The target was the membrane-bound lysozyme inhibitor of c-type lysozyme from Microbulbifer.

Target sequence: MRSLSFFSMLLGIGLIQACTMSAVPSKYQGHWAGDQESCSVSSSADSMTLASDRVLFTESSGQLMSSSQSDGNLHLIFNMQGEGETWRSEEVYSLNSGGQVLVRYTKNSTFKYFRCN

Starting nanobody, numbered sequentially along the chain: QVQLQESGGGLVQAGGSLRLSCAASGTIDYGYRTGWYRQAPGKEREFVATISRSGRAKYADSVKGRFTISRDNAKNTVYLQMNSLKPEDTAVYYCAVKSFEQGIPIYWGQGTQVTVSS

Co-folded model of the target and the binder:
Amino acid sequence: MRSLSFFSMLLGIGLIQACTMSAVPSKYQGHWAGDQESCSVSSSADSMTLASDRVLFTESSGQLMSSSQSDGNLHLIFNMQGEGETWRSEEVYSLNSGGQVLVRYTKNSTFKYFRCN
Amino acid sequence: QVQLQESGGGLVQAGGSLRLSCAASGTIDYGYRTGWYRQAPGKEREFVATISRSGRAKYADSVKGRFTISRDNAKNTVYLQMNSLKPEDTAVYYCAVKSFEQGIPIYWGQGTQVTVSS
């Protein structure tokens, strides 16, 4: 076994840049729902879970690829998957001063969520 | 905002066939499903079939093998071929668009009546 294969495996870690980039800021993280009834149902429609490195919906999920803040809003890029499809989603999040209301802007839709306790 | 227009409903005898069409006013992108829900008198609206932009279909167990959903992206149109129709298929059929991110549809058509006589 040549030492070149050892460093070649380390160079394959050039994908490190994708693994170390960003996180969702903690004030945006949590369980969010479109109404209070959806907060009480674990598989509820209109619910969203934002974690540090991913987003979860009823029928889809996404791995965080980018997180940045601009003009008081949060800009997230996810690699999304669901039901055998994958797509990229570029999203903007606006959080009210109390941290209880979150507006999510996507290419085709705007969603208003309330924080679940 | 996408508008959905159903057509192709009607009266048919048991064992017969109908083809429903749903024309969308614009493109339905990846991450969305377009499909059909139905509501029989006195019952709640139920899922029938959906298809994604990539062509991946889902069916309710009650219609598998009898119904086929398909799409024509150039026409922004989704079709439901209904074969071997039964009286219990009698309902108003609604075209609907659902995102993978939400559990319920976000756009609905007005509905088209399908009546299957015995």

All structures and binding outcomes described here were computed rather than measured.

## Mutant 1: Lys98Tyr

The first edit replaced a positively charged CDR3 residue with an aromatic one. The starting design, which was the first incumbent, had no reliable placement on the target, so Lys98 had no known partners. Relative to the incumbent, Lys98Tyr made the nanobody a poorer predicted binder. The mutant could not be placed either, so contacts offered no explanation.

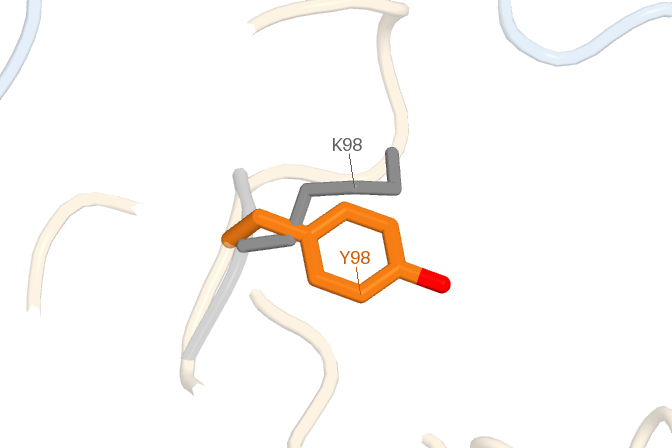
Lys98Tyr, with the old binder laid onto the new pose, the old side chain gray and the new one orange; target residues, blue in these close-ups, are too distant to be drawn. In every panel, a dashed line is a polar contact in that particular model; the text counts only contacts that most of the models share.

## Mutant 2: Arg33Asn

Arg33, in CDR1, likewise had no assignable contacts. Exchanging it for the smaller, neutral asparagine brought no change in predicted binding. The binding mode remained uncertain, and arginine stayed.

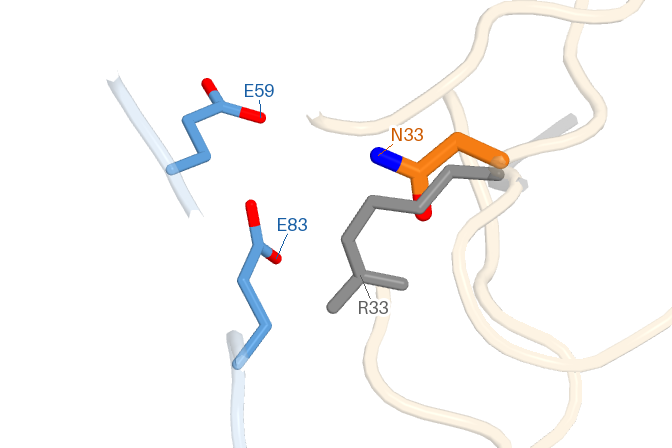
Arg33Asn with target residues Glu59 and Glu83.

## Mutant 3: Phe100Tyr

This edit added a hydroxyl to a CDR3 ring whose partners were unknown. The variant was predicted to bind about as well as the incumbent. It did settle into a pose, with Tyr100 against the target's Glu59, Gly82, Glu85 and Trp87 and hydrogen-bonded to Glu85. This suggested a site for an aromatic ring, but the edit was not kept.

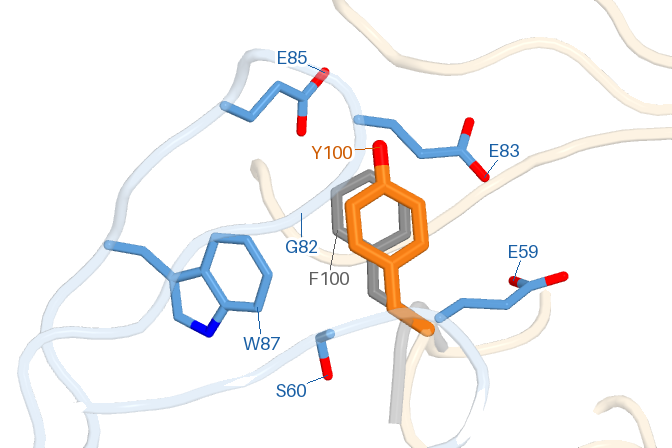
Phe100Tyr with target residues Glu59, Ser60, Gly82, Glu83, Glu85 and Trp87.

## Mutant 4: Tyr32Arg + Arg33Thr + Arg56Asn + Phe100Gly

These edits spanned all three CDRs, at positions still without established contacts. Against the incumbent, the predicted outcome was a loss. No dependable pose emerged. Removing the Phe100 ring may have hurt, but the edits could not be judged separately.

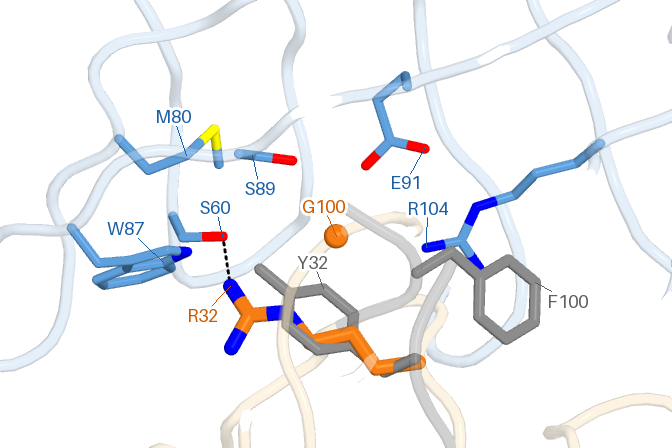
Phe100Gly and Tyr32Arg, with the old binder laid onto the new pose, and target residues Ser60, Met80, Trp87, Ser89, Glu91 and Arg104.

## Mutant 5: Gln102Phe

Gln102, in CDR3, had no defined partners when its polar amide was exchanged for a hydrophobic ring. The edit made the nanobody an equivalent predicted binder. Placement stayed unresolved, and the starting design remained the incumbent.

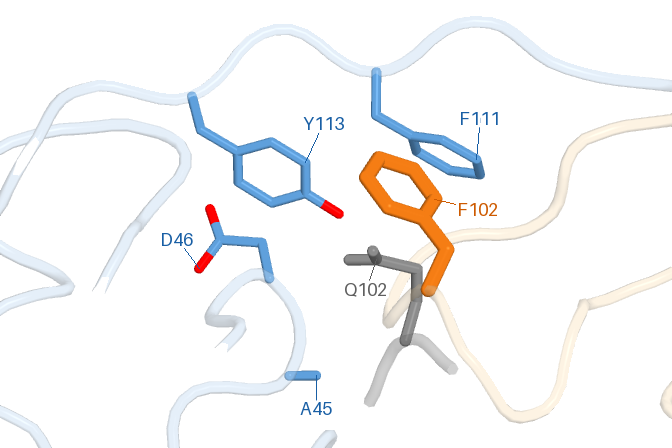
Gln102Phe with target residues Ala45, Asp46, Phe111 and Tyr113.

## Mutant 6: Glu101Asp

This edit shortened a CDR3 acid, also without known contacts, by one methylene. The prediction: a better binder, which became the incumbent. The nanobody now had a credible pose, with Asp101 lying against the target's Phe57 and forming a salt bridge with Arg104 on a strand. The shorter, less flexible side chain may have held its charge better beside Arg104, despite the like charge of the target's nearby Glu91.

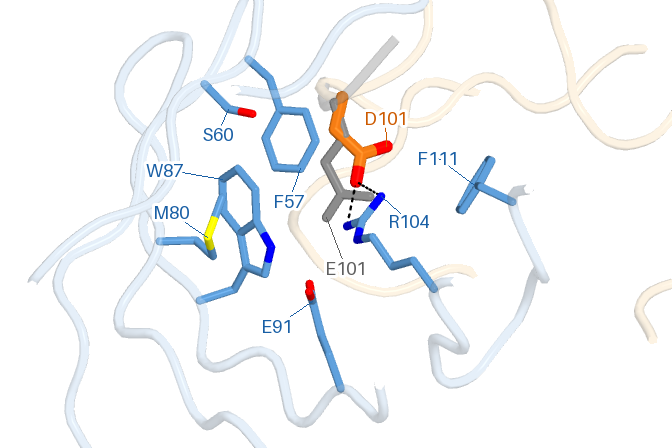
Glu101Asp with target residues Phe57, Ser60, Met80, Trp87, Glu91, Arg104 and Phe111.

## Mutant 7: Gly103Phe

Gly103, in CDR3, only grazed Ala45 in a target loop. With phenylalanine there, the variant was expected to bind about the same. Phe103 rested against Ala45 and its backbone hydrogen-bonded to the target's Asp46, while the binder's Tyr32 lost its packing with target Asn108. These changes may have cancelled out, and glycine stayed.

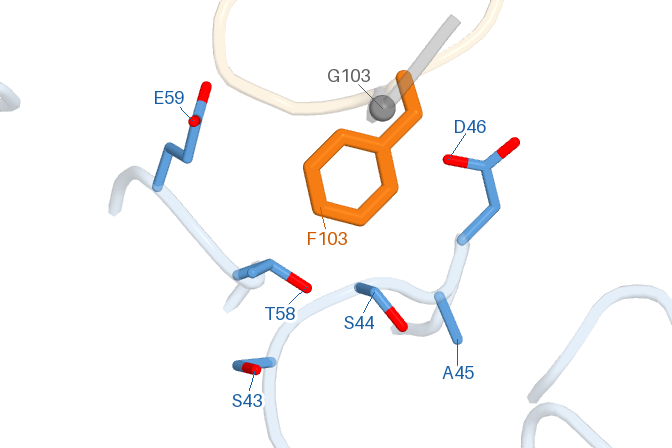
Gly103Phe with target residues Ser43, Ser44, Ala45, Asp46, Thr58 and Glu59.

## Mutant 8: Gln102His

Gln102 now lay against the target's Phe111 and hydrogen-bonded to Tyr113, both on strands. The computed outcome for histidine was a gain, and it was carried forward. His102 gave up the Tyr113 bond but contacted both Phe111 and Asp46. The binder's Tyr30 and Phe100 also gained packing with target Glu85 and Glu59, respectively.

A polar ring plausibly suited a spot between an aromatic residue and an acid. Phenylalanine had not helped here, although it was tried before Asp101 was present.

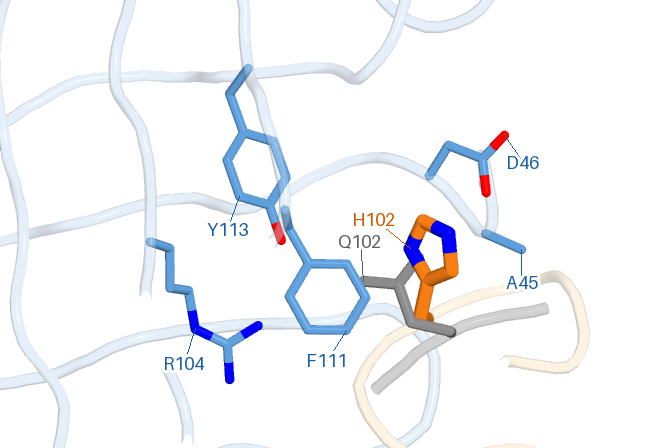
Gln102His with target residues Ala45, Asp46, Arg104, Phe111 and Tyr113.

## Mutant 9: Ser52Asp

Ser52, in CDR2, hydrogen-bonded to the target's Glu85. Relative to the incumbent, aspartate made the nanobody a poorer predicted binder. Asp52 still touched Glu85, but now set one negative charge beside another, and the binder's Ser54 lost its packing there. Repulsion was the likely cause, and serine stayed.

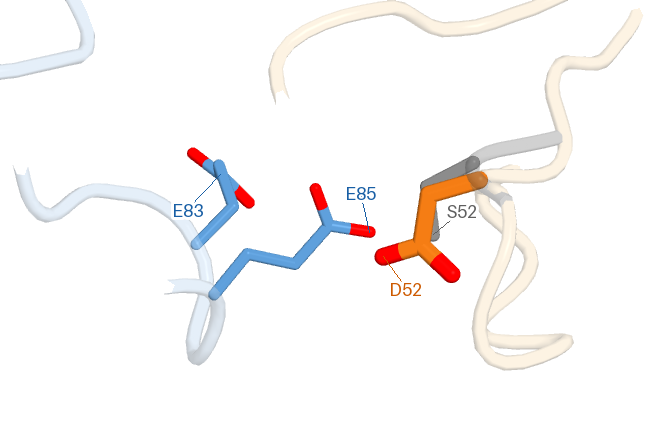
Ser52Asp with target residues Glu83 and Glu85.

## Mutant 10: Gly31Ile

Gly31, in CDR1, hydrogen-bonded through its backbone to the target's Glu85. Isoleucine in its place: a far worse binder, by prediction, and not retained. The mutant no longer had a trustworthy pose. A branched side chain probably obstructed the close backbone approach, or disfavored a loop conformation open to glycine.

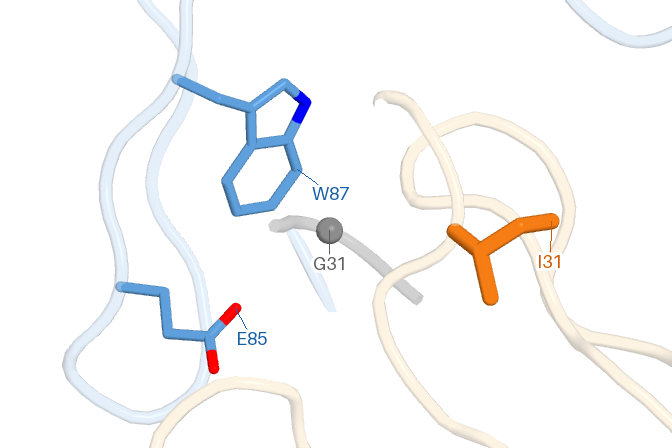
Gly31Ile, with the variant laid onto the earlier design's pose, and target residues Glu85 and Trp87.

## Mutant 11: Gly103Arg

In this incumbent, Gly103 shared a backbone-to-backbone hydrogen bond with the target's Ala45. The arginine variant was predicted to bind about the same and was set aside. Its backbone bonded to the target's Asp46 instead, but its charge found no salt bridge. As with phenylalanine, a large side chain seemed tolerated without being useful.

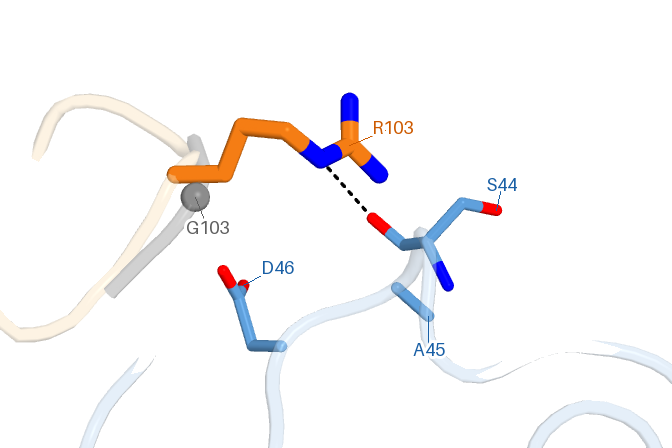
Gly103Arg with target residues Ser44, Ala45 and Asp46.

## Mutant 12: Ser52Glu

This edit replaced Ser52, the hydrogen-bond partner of target Glu85, with a longer acid. Against the incumbent, the modelled outcome was a loss. Glu52 lay near the negative charges of both Glu83 and Glu85 on the target, and the binder's Ser54 lost its hydrogen bond and packing with Glu85. A new salt bridge from binder Arg33 to target Glu59 did not compensate. Both acids had now pointed to repulsion at this position.

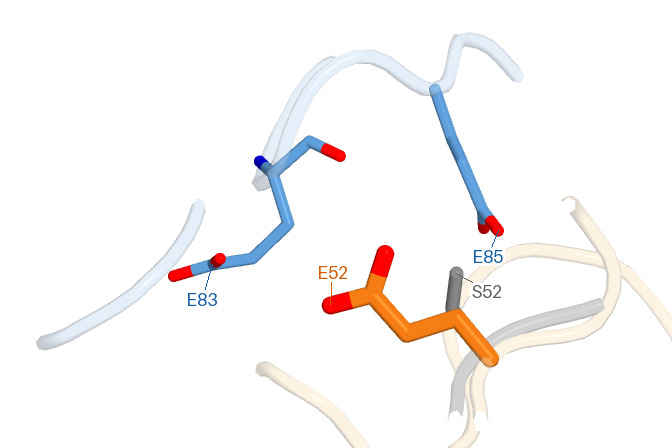
Ser52Glu with target residues Glu83 and Glu85.

## Mutant 13: Tyr32His

Tyr32, in CDR1, leaned on and hydrogen-bonded to Asn108 in a target loop. Histidine made the nanobody a better predicted binder and was adopted. His32 itself only brushed Asn108, but the binder's Asp29 gained a salt bridge with target Lys107, and Tyr30 gained packing against target Trp87. The smaller ring may have let its CDR1 neighbors seat more favorably.

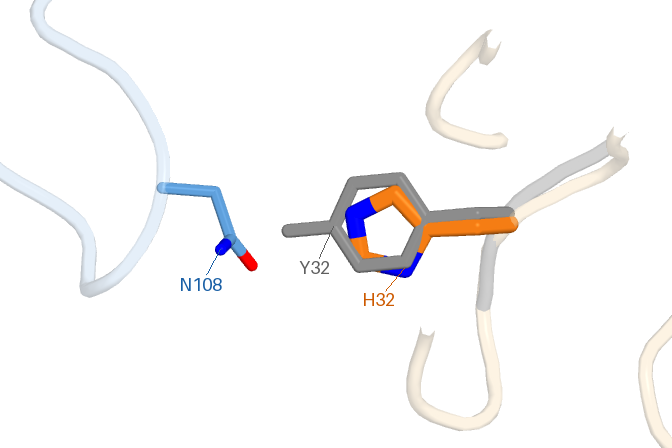
Tyr32His with target residue Asn108.

## Mutant 14: Ser52Tyr

Ser52, still bonded to the target's Glu85, was next replaced by a large, neutral ring. The prediction: a better binder, and a new incumbent. Tyr52 lay along the target's Glu83 and hydrogen-bonded to Glu59. Binder Asp29 added packing with target Lys107 and a hydrogen bond to Asn108, which His32 also contacted more closely.

In exchange, binder Arg33 lost a salt bridge with Glu83, and Ser54 lost its hydrogen bonds to Glu85. The serines' bonds to Glu85 thus appeared dispensable. Tyrosine probably suited these acidic loops because it offered surface and a hydrogen-bond donor without negative charge.

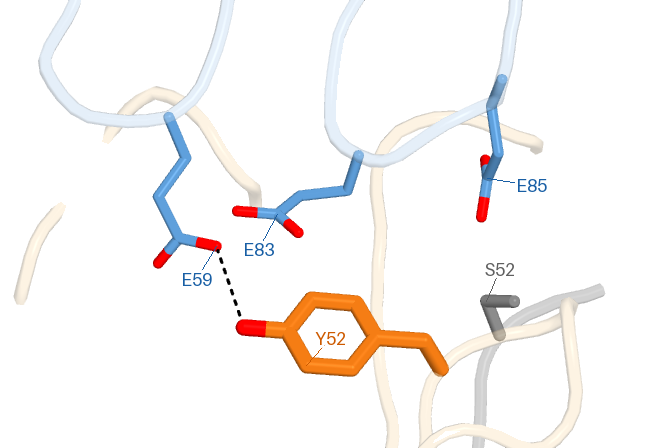
Ser52Tyr with target residues Glu59, Glu83 and Glu85.

## Mutant 15: Asp29Glu + Arg33Asn + Gly103Pro + Ile106Gln

In CDR1, Asp29 had packing and a salt bridge with the target's Lys107 and a hydrogen bond to Asn108, while Arg33 formed a salt bridge with target Glu59. In CDR3, Gly103 made backbone hydrogen bonds to target Ala45 and Asp46, and Ile106 skimmed target Asn108 and Ser109. The combined variant was predicted to bind better, and all its edits were kept.

Glu29 retained the salt bridge and hydrogen bond, whereas Asn33 only grazed Glu59. Pro103 traded the backbone bonds for packing against Ala45 and Asp46, and Gln106 lightly touched target Ser109 and Phe111. Elsewhere, binder Asp101 gained packing with Arg104, His32 lost it with Asn108, and Phe100 lost a backbone bond to Glu59. Proline may have stiffened CDR3, but no single edit could be credited.

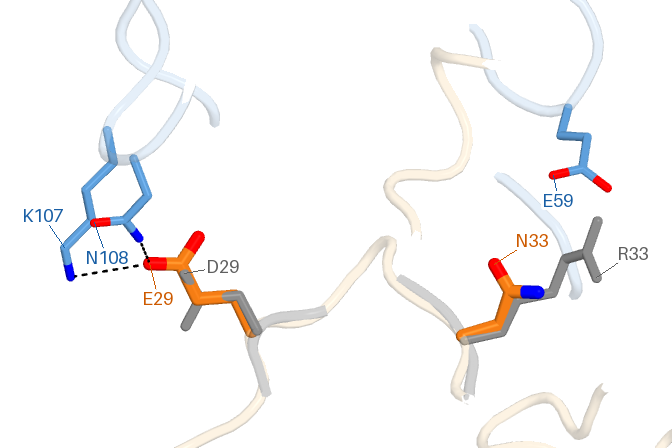
Asp29Glu and Arg33Asn with target residues Glu59, Lys107 and Asn108.

## Mutant 16: Asn33Thr

Asn33 had only marginal contact with the target's Glu59. The predicted outcome for threonine was a wash, so asparagine stayed. Thr33 made no consistent contact, suggesting that this position contributed little in the incumbent.

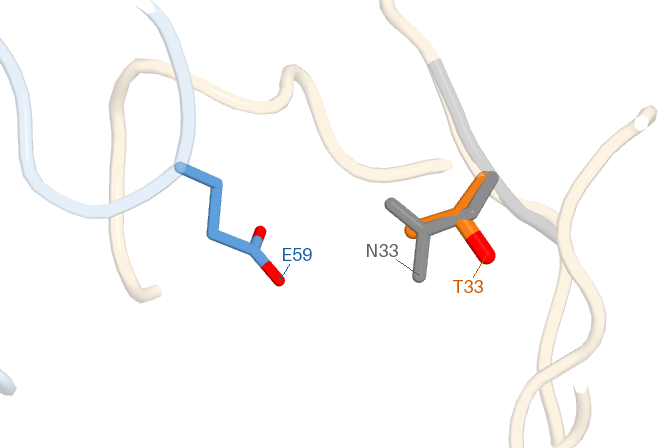
Asn33Thr with target residue Glu59.

## Mutant 17: Lys98Tyr

The first edit was repeated on the incumbent, where Lys98 formed a salt bridge with the target's Glu59. It made the nanobody a far poorer predicted binder. Tyr98 found no lasting partner, and the binder adopted a different pose. The lost charge pair had probably helped to orient it.

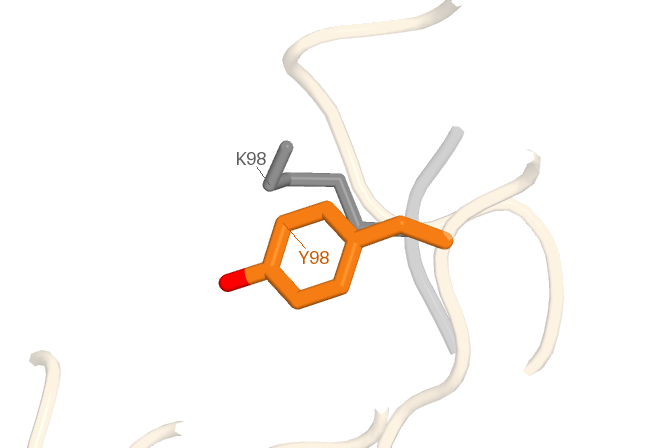
Lys98Tyr, with the old binder laid onto the new pose and no target residue near enough to be drawn.

## What the target wanted

The best design was mutant 15, which had a confidently modelled interface and was predicted to bind far better than the start. It carried Asp29Glu + Tyr32His + Arg33Asn + Ser52Tyr + Glu101Asp + Gln102His + Gly103Pro + Ile106Gln.

Final sequence: QVQLQESGGGLVQAGGSLRLSCAASGTIEYGHNTGWYRQAPGKEREFVATIYRSGRAKYADSVKGRFTISRDNAKNTVYLQMNSLKPEDTAVYYCAVKSFDHPIPQYWGQGTQVTVSS

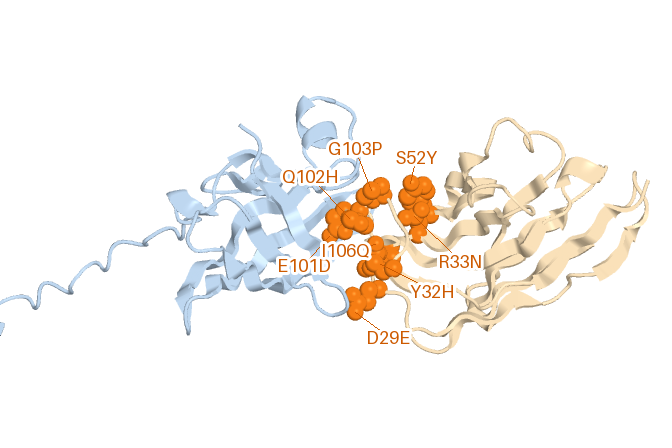
The whole final complex, with the target pale blue, the binder pale orange and the side chains that differ from the start as orange spheres.

The predictions favored positive charges and neutral hydrogen-bond donors facing the target's acidic patch. Binder Lys98 and Tyr52 engaged Glu59, Arg56 paired with Glu83, and Arg53 paired with Glu85, although neither arginine was tested alone. The target's basic residues were met by acids, with Asp101 at Arg104 and Glu29 at Lys107.

Rings supplied much of the packing. Binder Phe100 covered the site formed by target Glu59, Ser60, Gly82, Glu83, Glu85 and Trp87, and Tyr30 also lay against Glu85 and Trp87. His102 hydrogen-bonded to target Asp46 while contacting Phe111, and Pro103 rested against Ala45 and Asp46. In CDR1, the predictions favored glycine at 31 and histidine over tyrosine at 32.

They argued against acids at binder position 52, branched bulk at 31 and trading the Lys98 charge for a ring. Large side chains at 103 and the single edits at 33 brought no predicted benefit.